Student: Which surface does this minibinder cover on its target, an MPN domain-containing protein from Chlorobiales? Here are the sequences.

Target: MQISLAKLNLIKRYAAEAYPEECCGILVGTVSRFLNGEKENVVIEVVPCENVLQGDRTEGFEISVGQYFQTEELARRHHYQLVGSYHSHTKAPAIPSATDCDFLPPETSMLIVSVSERFVKEVRVYSRMLRSRLYDDVYEERLQFRY

Starting binder: MLLELIPISPGVYEVTVPKKDARNALLLVRRAFGLSDDPDDDDYDVRVLPAFKFIDEKTGEEEYVWVAFIRKKER

Co-folded model of the target and the binder:
Amino acid sequence: MQISLAKLNLIKRYAAEAYPEECCGILVGTVSRFLNGEKENVVIEVVPCENVLQGDRTEGFEISVGQYFQTEELARRHHYQLVGSYHSHTKAPAIPSATDCDFLPPETSMLIVSVSERFVKEVRVYSRMLRSRLYDDVYEERLQFRY
Amino acid sequence: MLLELIPISPGVYEVTVPKKDARNALLLVRRAFGLSDDPDDDDYDVRVLPAFKFIDEKTGEEEYVWVAFIRKKER
């Protein structure tokens, strides 16, 4: 996944500000293709979302269907697409839960920010292949900075 | 397998699947529209977005809700 340092720093700020609750949002951009046929998500915009989880927001998050719908419509009008999402962990490392894995659409990037006491500890990115048959088909993506 | 697609608006559907099918939601939606598993074989752009999960009170099993979009690709 490619992202600018400015956009990454926005995500880090949102995660720190939401602590001890999980922050979440949508990543909008394009897909870059390599000569070998591999694909990489390129983040152009970071769309922060309200964590609407009715339960414990320190251990989970939820993005409303309305926010996904509005963001998708706006991205499409600008010839962008949804390329991923982000959320923070306030009590765990930047490792996806079983639910995170189960809700990861194929060929999209999931960025996780680990925060402890309002300080960002780590940032990791995960993805899934469209045709994986493996039980643990989520893999860690390379985080690359574009200038 | 027949998957129920509940229309929200034109080209937008709510889809509920059991936990065992959660990671296959995109392929199940494509099949429900009569599309192949390969997105390069047709003129449709199909997307699935996570919404929420819940526990079915009758079965005790986790159910996963997705929002599905279907559109023609640009020519």

Tutor: It covers a helical face bearing the target's Tyr68, Phe69 and Glu72, a patch around Asp102 and Phe103, and loops carrying Pro106 and Leu130. The structures and every gain or loss in binding are computed, with no measurement to confirm them.

Student: Take arginine 47 to glutamine with phenylalanine 69 to lysine, in the binder's third and fourth strands. The arginine grazes the target's Gln81 and Leu82, while the phenylalanine rests against the target's Phe69 and Glu72.

Tutor: The pair is predicted to be severely damaging. No reliable bound arrangement emerges, so the new contacts are unknown. Replacing an aromatic contact with a charge could be costly, but neither substitution can be blamed individually.

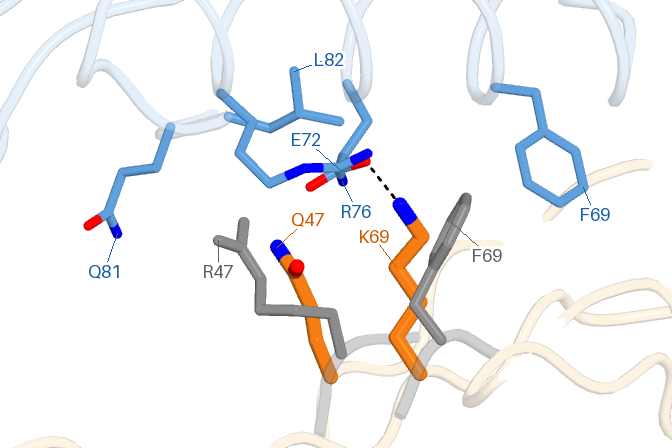
Phenylalanine 69 to lysine and arginine 47 to glutamine near target Phe69, Glu72 and Gln81, with old side chains gray, new ones orange and target residues blue. These views use one predicted model apiece and draw its polar contacts as dashes; the text counts only contacts that most of the models share.

Student: What about tyrosine 64 to phenylalanine, in the fourth strand? The tyrosine hydrogen-bonds to the target's Asp102 and packs against both it and Phe103.

Tutor: The modelled interaction gets weaker. The ring keeps its packing, but the hydrogen bond goes with the hydroxyl, and binder Arg23 loses a backbone hydrogen bond to target Arg128. Those losses may matter in this setting.

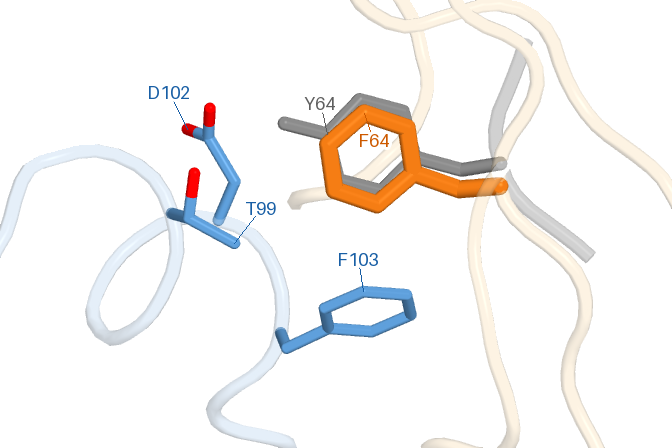
Tyrosine 64 to phenylalanine beside target Asp102 and Phe103.

Student: In the binder's helix, Leu26 touches the target's Pro106 and Leu130. How does leucine 26 to phenylalanine fare?

Tutor: It is predicted to be advantageous, and this variant becomes the working design. The ring keeps those partners and reaches the target's Glu107, probably covering this largely nonpolar patch more fully. The binder also shifts, bringing its Ile8 against the target's Val65 and Phe69 while its Lys19 loses a salt bridge to Asp102.

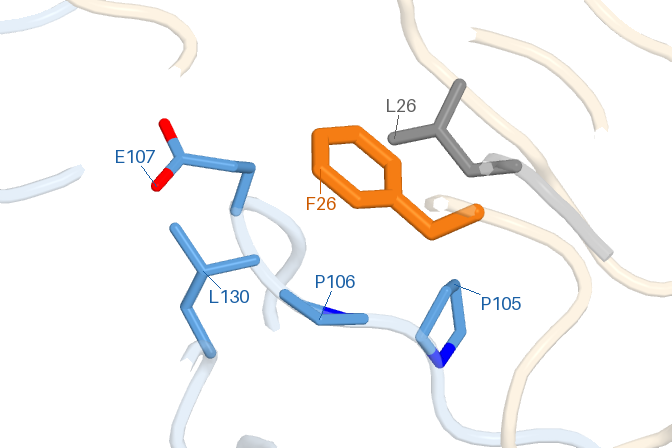
Leucine 26 to phenylalanine among target Pro106, Glu107 and Leu130.

Student: Consider two loop substitutions, glycine 11 to arginine and arginine 23 to lysine. The glycine's backbone hydrogen-bonds to target Arg76, and the arginine lies against target Arg128 and Tyr135.

Tutor: Together they are predicted to be tolerated, with no clear gain, and are not kept. The new arginine packs against the target's similarly charged Arg76 without that hydrogen bond. The lysine retains only the Arg128 packing. Opposing effects could be cancelling.

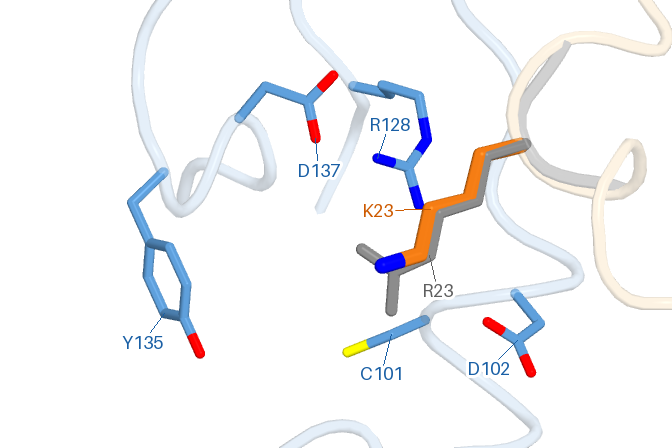
Arginine 23 to lysine near target Arg128 and Tyr135.

Student: And tyrosine 64 to phenylalanine now that Phe26 is present? The tyrosine still bonds to the target's Asp102 and leans on it and Phe103.

Tutor: This time the modelled interaction is essentially unchanged, and the tyrosine stays. Again the packing survives and the hydrogen bond disappears. The hydroxyl's value seems to depend on context, perhaps because the binder now sits differently.

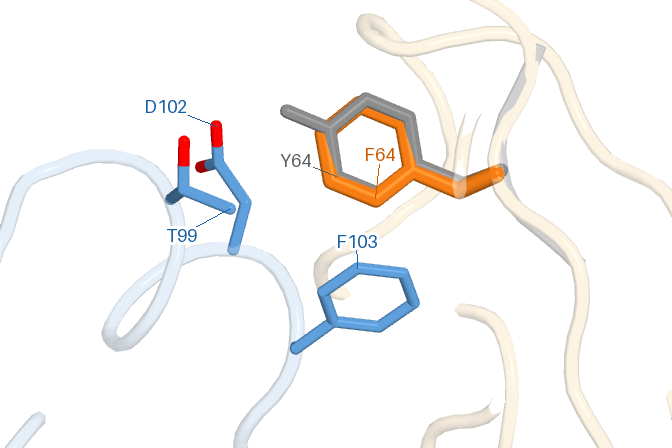
Tyrosine 64 to phenylalanine in the Phe26 design, near target Asp102 and Phe103.

Student: Ala51, in the binder's third strand, makes a backbone-to-backbone hydrogen bond with target Ile63. What does alanine 51 to serine do?

Tutor: The modelled interaction gets stronger, so the serine joins the working design. It preserves that bond, adds hydrogen bonds to the backbone of the target's Ile63 and Val65, and touches Tyr68. A small hydroxyl probably suits this spot because it can satisfy exposed backbone groups without crowding them.

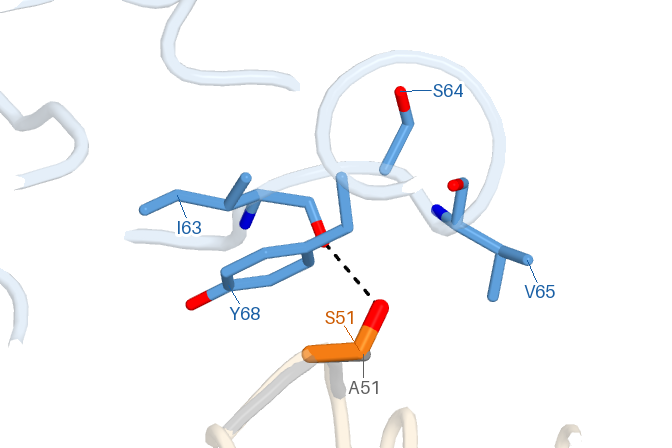
Alanine 51 to serine near target Ile63, Val65 and Tyr68.

Student: Suppose we take phenylalanine 26 to leucine, changing the ring that lies on the target's Pro106, Glu107 and Leu130.

Tutor: The modelled interaction gets much weaker. Leucine no longer reaches Glu107, and distant contacts vanish, including binder Ile8 with target Phe69. Binder Lys19 regains its salt bridge, evidently without compensating. This suggests that the ring helps seat the whole binder.

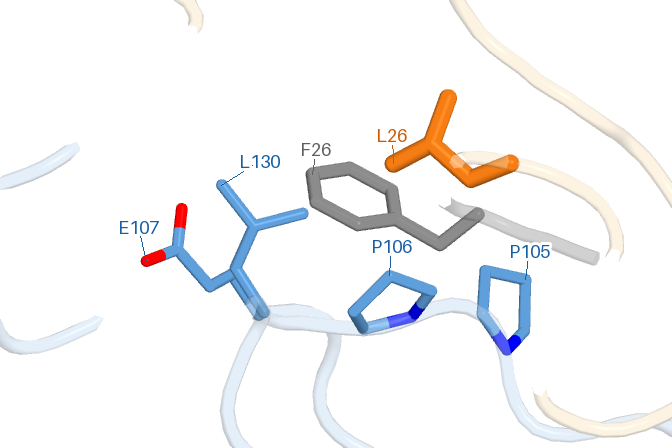
Phenylalanine 26 to leucine beside target Pro106, Glu107 and Leu130.

Student: In a binder loop, Pro39 sits against the target's Leu130. What follows from proline 39 to aspartate?

Tutor: It is predicted to be highly damaging, so the proline remains. The aspartate finds no lasting partner on the target. A carboxylate is a poor match for leucine, and losing proline's rigidity may also loosen the loop.

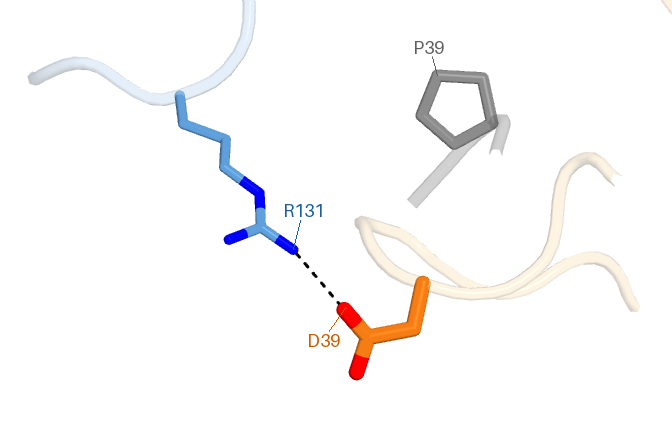
Proline 39 to aspartate near target Arg131, with the old binder overlaid on the new pose.

Student: How about serine 51 to alanine with valine 67 to isoleucine? The serine bonds to the target's backbone at Ile63 and Val65 and touches Tyr68. The valine, in the fourth strand, contacts target Val65 and Tyr68.

Tutor: The modelled interaction gets weaker, and both are dropped. The alanine only skims the target, while the isoleucine keeps the valine's partners. Losing the serine's hydrogen bonds is a plausible cause, given the earlier comparison at that position, but the isoleucine's share is unknown.

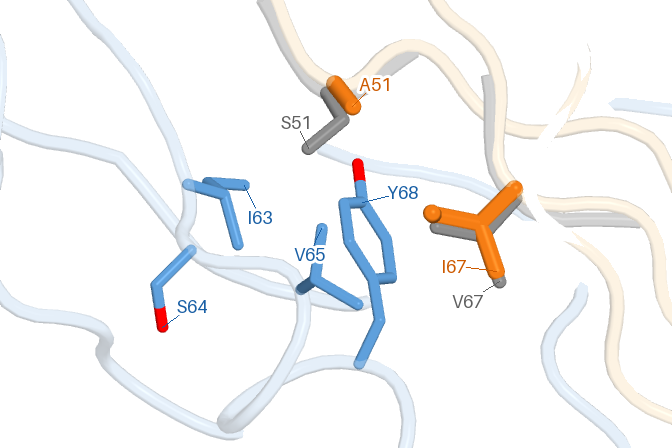
Serine 51 to alanine and valine 67 to isoleucine near target Ile63, Val65 and Tyr68.

Student: Then phenylalanine 52 to serine with valine 67 to alanine? The phenylalanine, in the third strand, lies on target Glu62, and the valine on target Val65 and Tyr68.

Tutor: This combination is predicted to be advantageous, and both enter the working design. The serine still touches Glu62, and the alanine keeps only Tyr68. Binder Lys53 gains a backbone hydrogen bond to Glu62, and binder Val12 meets target Phe69. Smaller side chains may let the sheet settle better, though the credit cannot be divided.

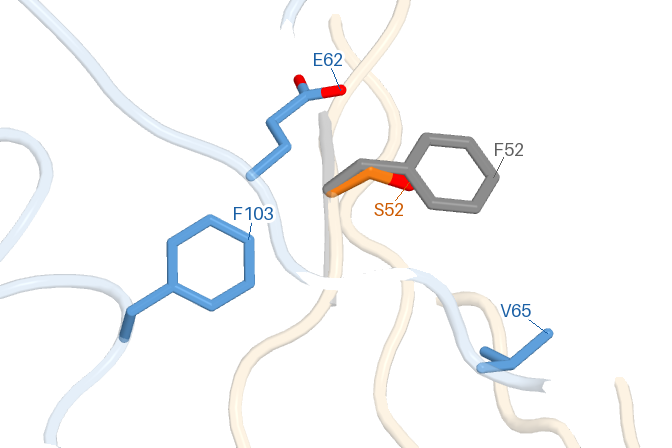
Phenylalanine 52 to serine near target Glu62, Val65 and Phe103.

Student: The binder's Arg47 now hydrogen-bonds to the target's Asn41, Gln81 and Glu107 backbone, and packs against Val83. What of arginine 47 to asparagine?

Tutor: It is predicted to be tolerated, though it is not adopted. The shorter asparagine merely brushes the target's Gln81, Leu82 and Thr108. The contacts do not explain why losing those bonds costs so little.

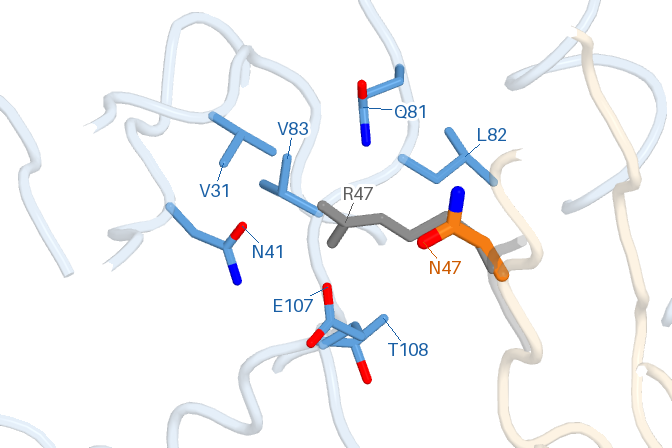
Arginine 47 to asparagine near target Asn41, Gln81, Val83 and Glu107.

Student: On the same binder strand, Asp45 has only a glancing contact with target Gln81. What about aspartate 45 to arginine?

Tutor: The modelled interaction stays about level, so the aspartate is retained. The arginine packs against Gln81 and hydrogen-bonds to it, while binder Arg47 loses its bond to target Asn41. A polar contact at the rim may offer little over contact with water.

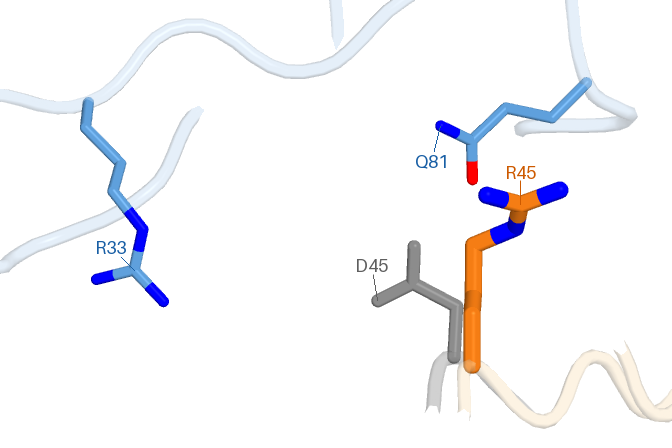
Aspartate 45 to arginine near target Arg33 and Gln81.

Student: And lysine 20 to arginine? That loop lysine has no consistent contact with the target.

Tutor: The prediction is neutral, leaving the working design as it is. The arginine finds no stable partner either, so exchanging these positive side chains probably leaves the interface undisturbed.

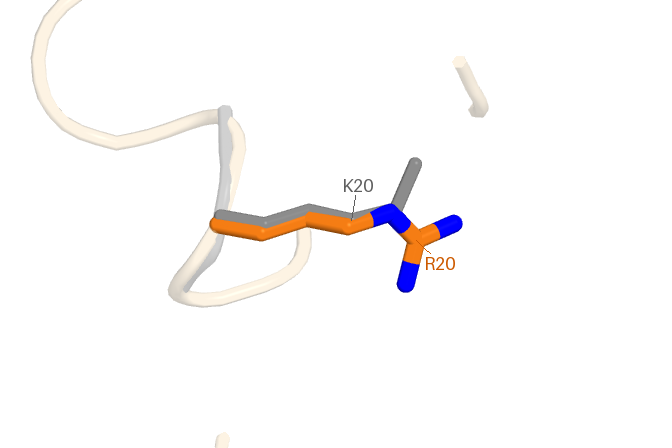
Lysine 20 to arginine, with no target residue close enough to draw.

Student: What about aspartate 45 to glutamate, again replacing the side chain that skims target Gln81?

Tutor: That is predicted to be tolerated, without earning a place. The longer side chain hydrogen-bonds to Gln81. Since either charge can make this bond with no evident benefit, it seems to contribute little.

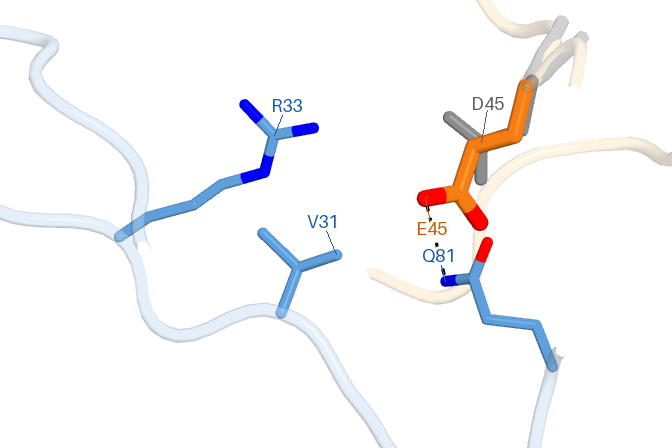
Aspartate 45 to glutamate near target Val31, Arg33 and Gln81.

Student: The binder's Ala67 rests on the target's Tyr68. How does alanine 67 to glycine turn out?

Tutor: The modelled interaction gets far weaker, so the alanine stays. Glycine loses Tyr68 and scarcely reaches target Val65. The binder shifts, and its Pro10 and Gly11 lose backbone hydrogen bonds to target Arg76. The methyl group probably supplies useful packing, and glycine's flexibility may also unsettle the strand.

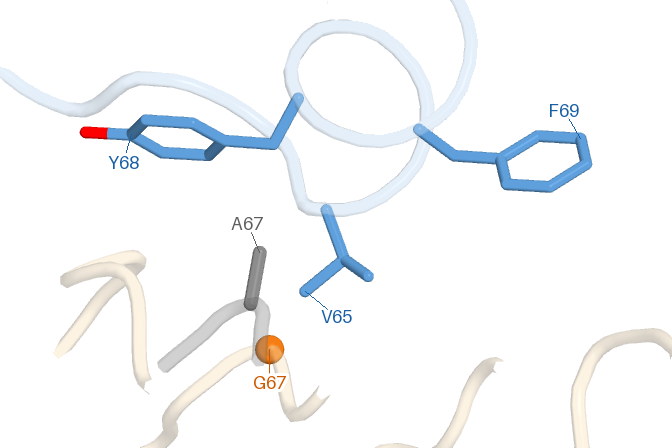
Alanine 67 to glycine near target Val65, Tyr68 and Phe69.

Student: And phenylalanine 26 to histidine, where the ring covers the target's Pro106, Glu107 and Leu130?

Tutor: It is predicted to be tolerated, with no advantage, so the phenylalanine is kept. Histidine packs only against Pro106. Since leucine fares worse despite also touching Leu130, a flat ring against the proline may matter more than reach or greasiness, although the leucine comparisons involve earlier designs.

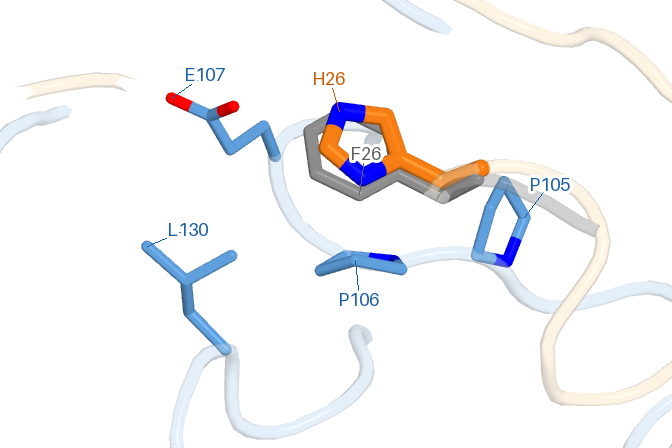
Phenylalanine 26 to histidine near target Pro106, Glu107 and Leu130.

Student: Which design comes out best overall?

Tutor: The one combining leucine 26 to phenylalanine, alanine 51 to serine, phenylalanine 52 to serine and valine 67 to alanine. Its predicted interaction is far stronger than the starting binder's, and its interface is modelled with confidence.

Final binder: MLLELIPISPGVYEVTVPKKDARNAFLLVRRAFGLSDDPDDDDYDVRVLPSSKFIDEKTGEEEYVWAAFIRKKER

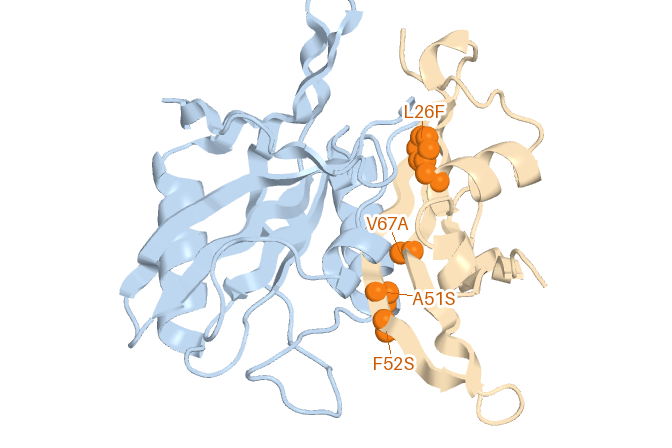
The whole final complex, with the target pale blue, the binder pale orange and side chains differing from the start as orange spheres.

Student: So what does this target want from a binder?

Tutor: The predictions favor an aromatic ring at binder position 26 against target Pro106, proline at 39 beside target Leu130, and a small hydroxyl at 51 bonding to the target's backbone at Ile63 and Val65. They also favor serine at 52 and alanine at 67 as a pair, with the alanine resting on target Tyr68.

Tyrosine is the safer choice at binder position 64, by target Asp102 and Phe103. The binder's Phe69 is worth keeping against the target's aromatic helix face, though its role is never isolated. Binder positions 20, 45 and 47 look more permissive, and extra hydrogen bonds to target Gln81 bring no predicted gain. The predictions argue against leucine at 26, aspartate at 39, glycine at 67, and lysine at 69 combined with glutamine at 47.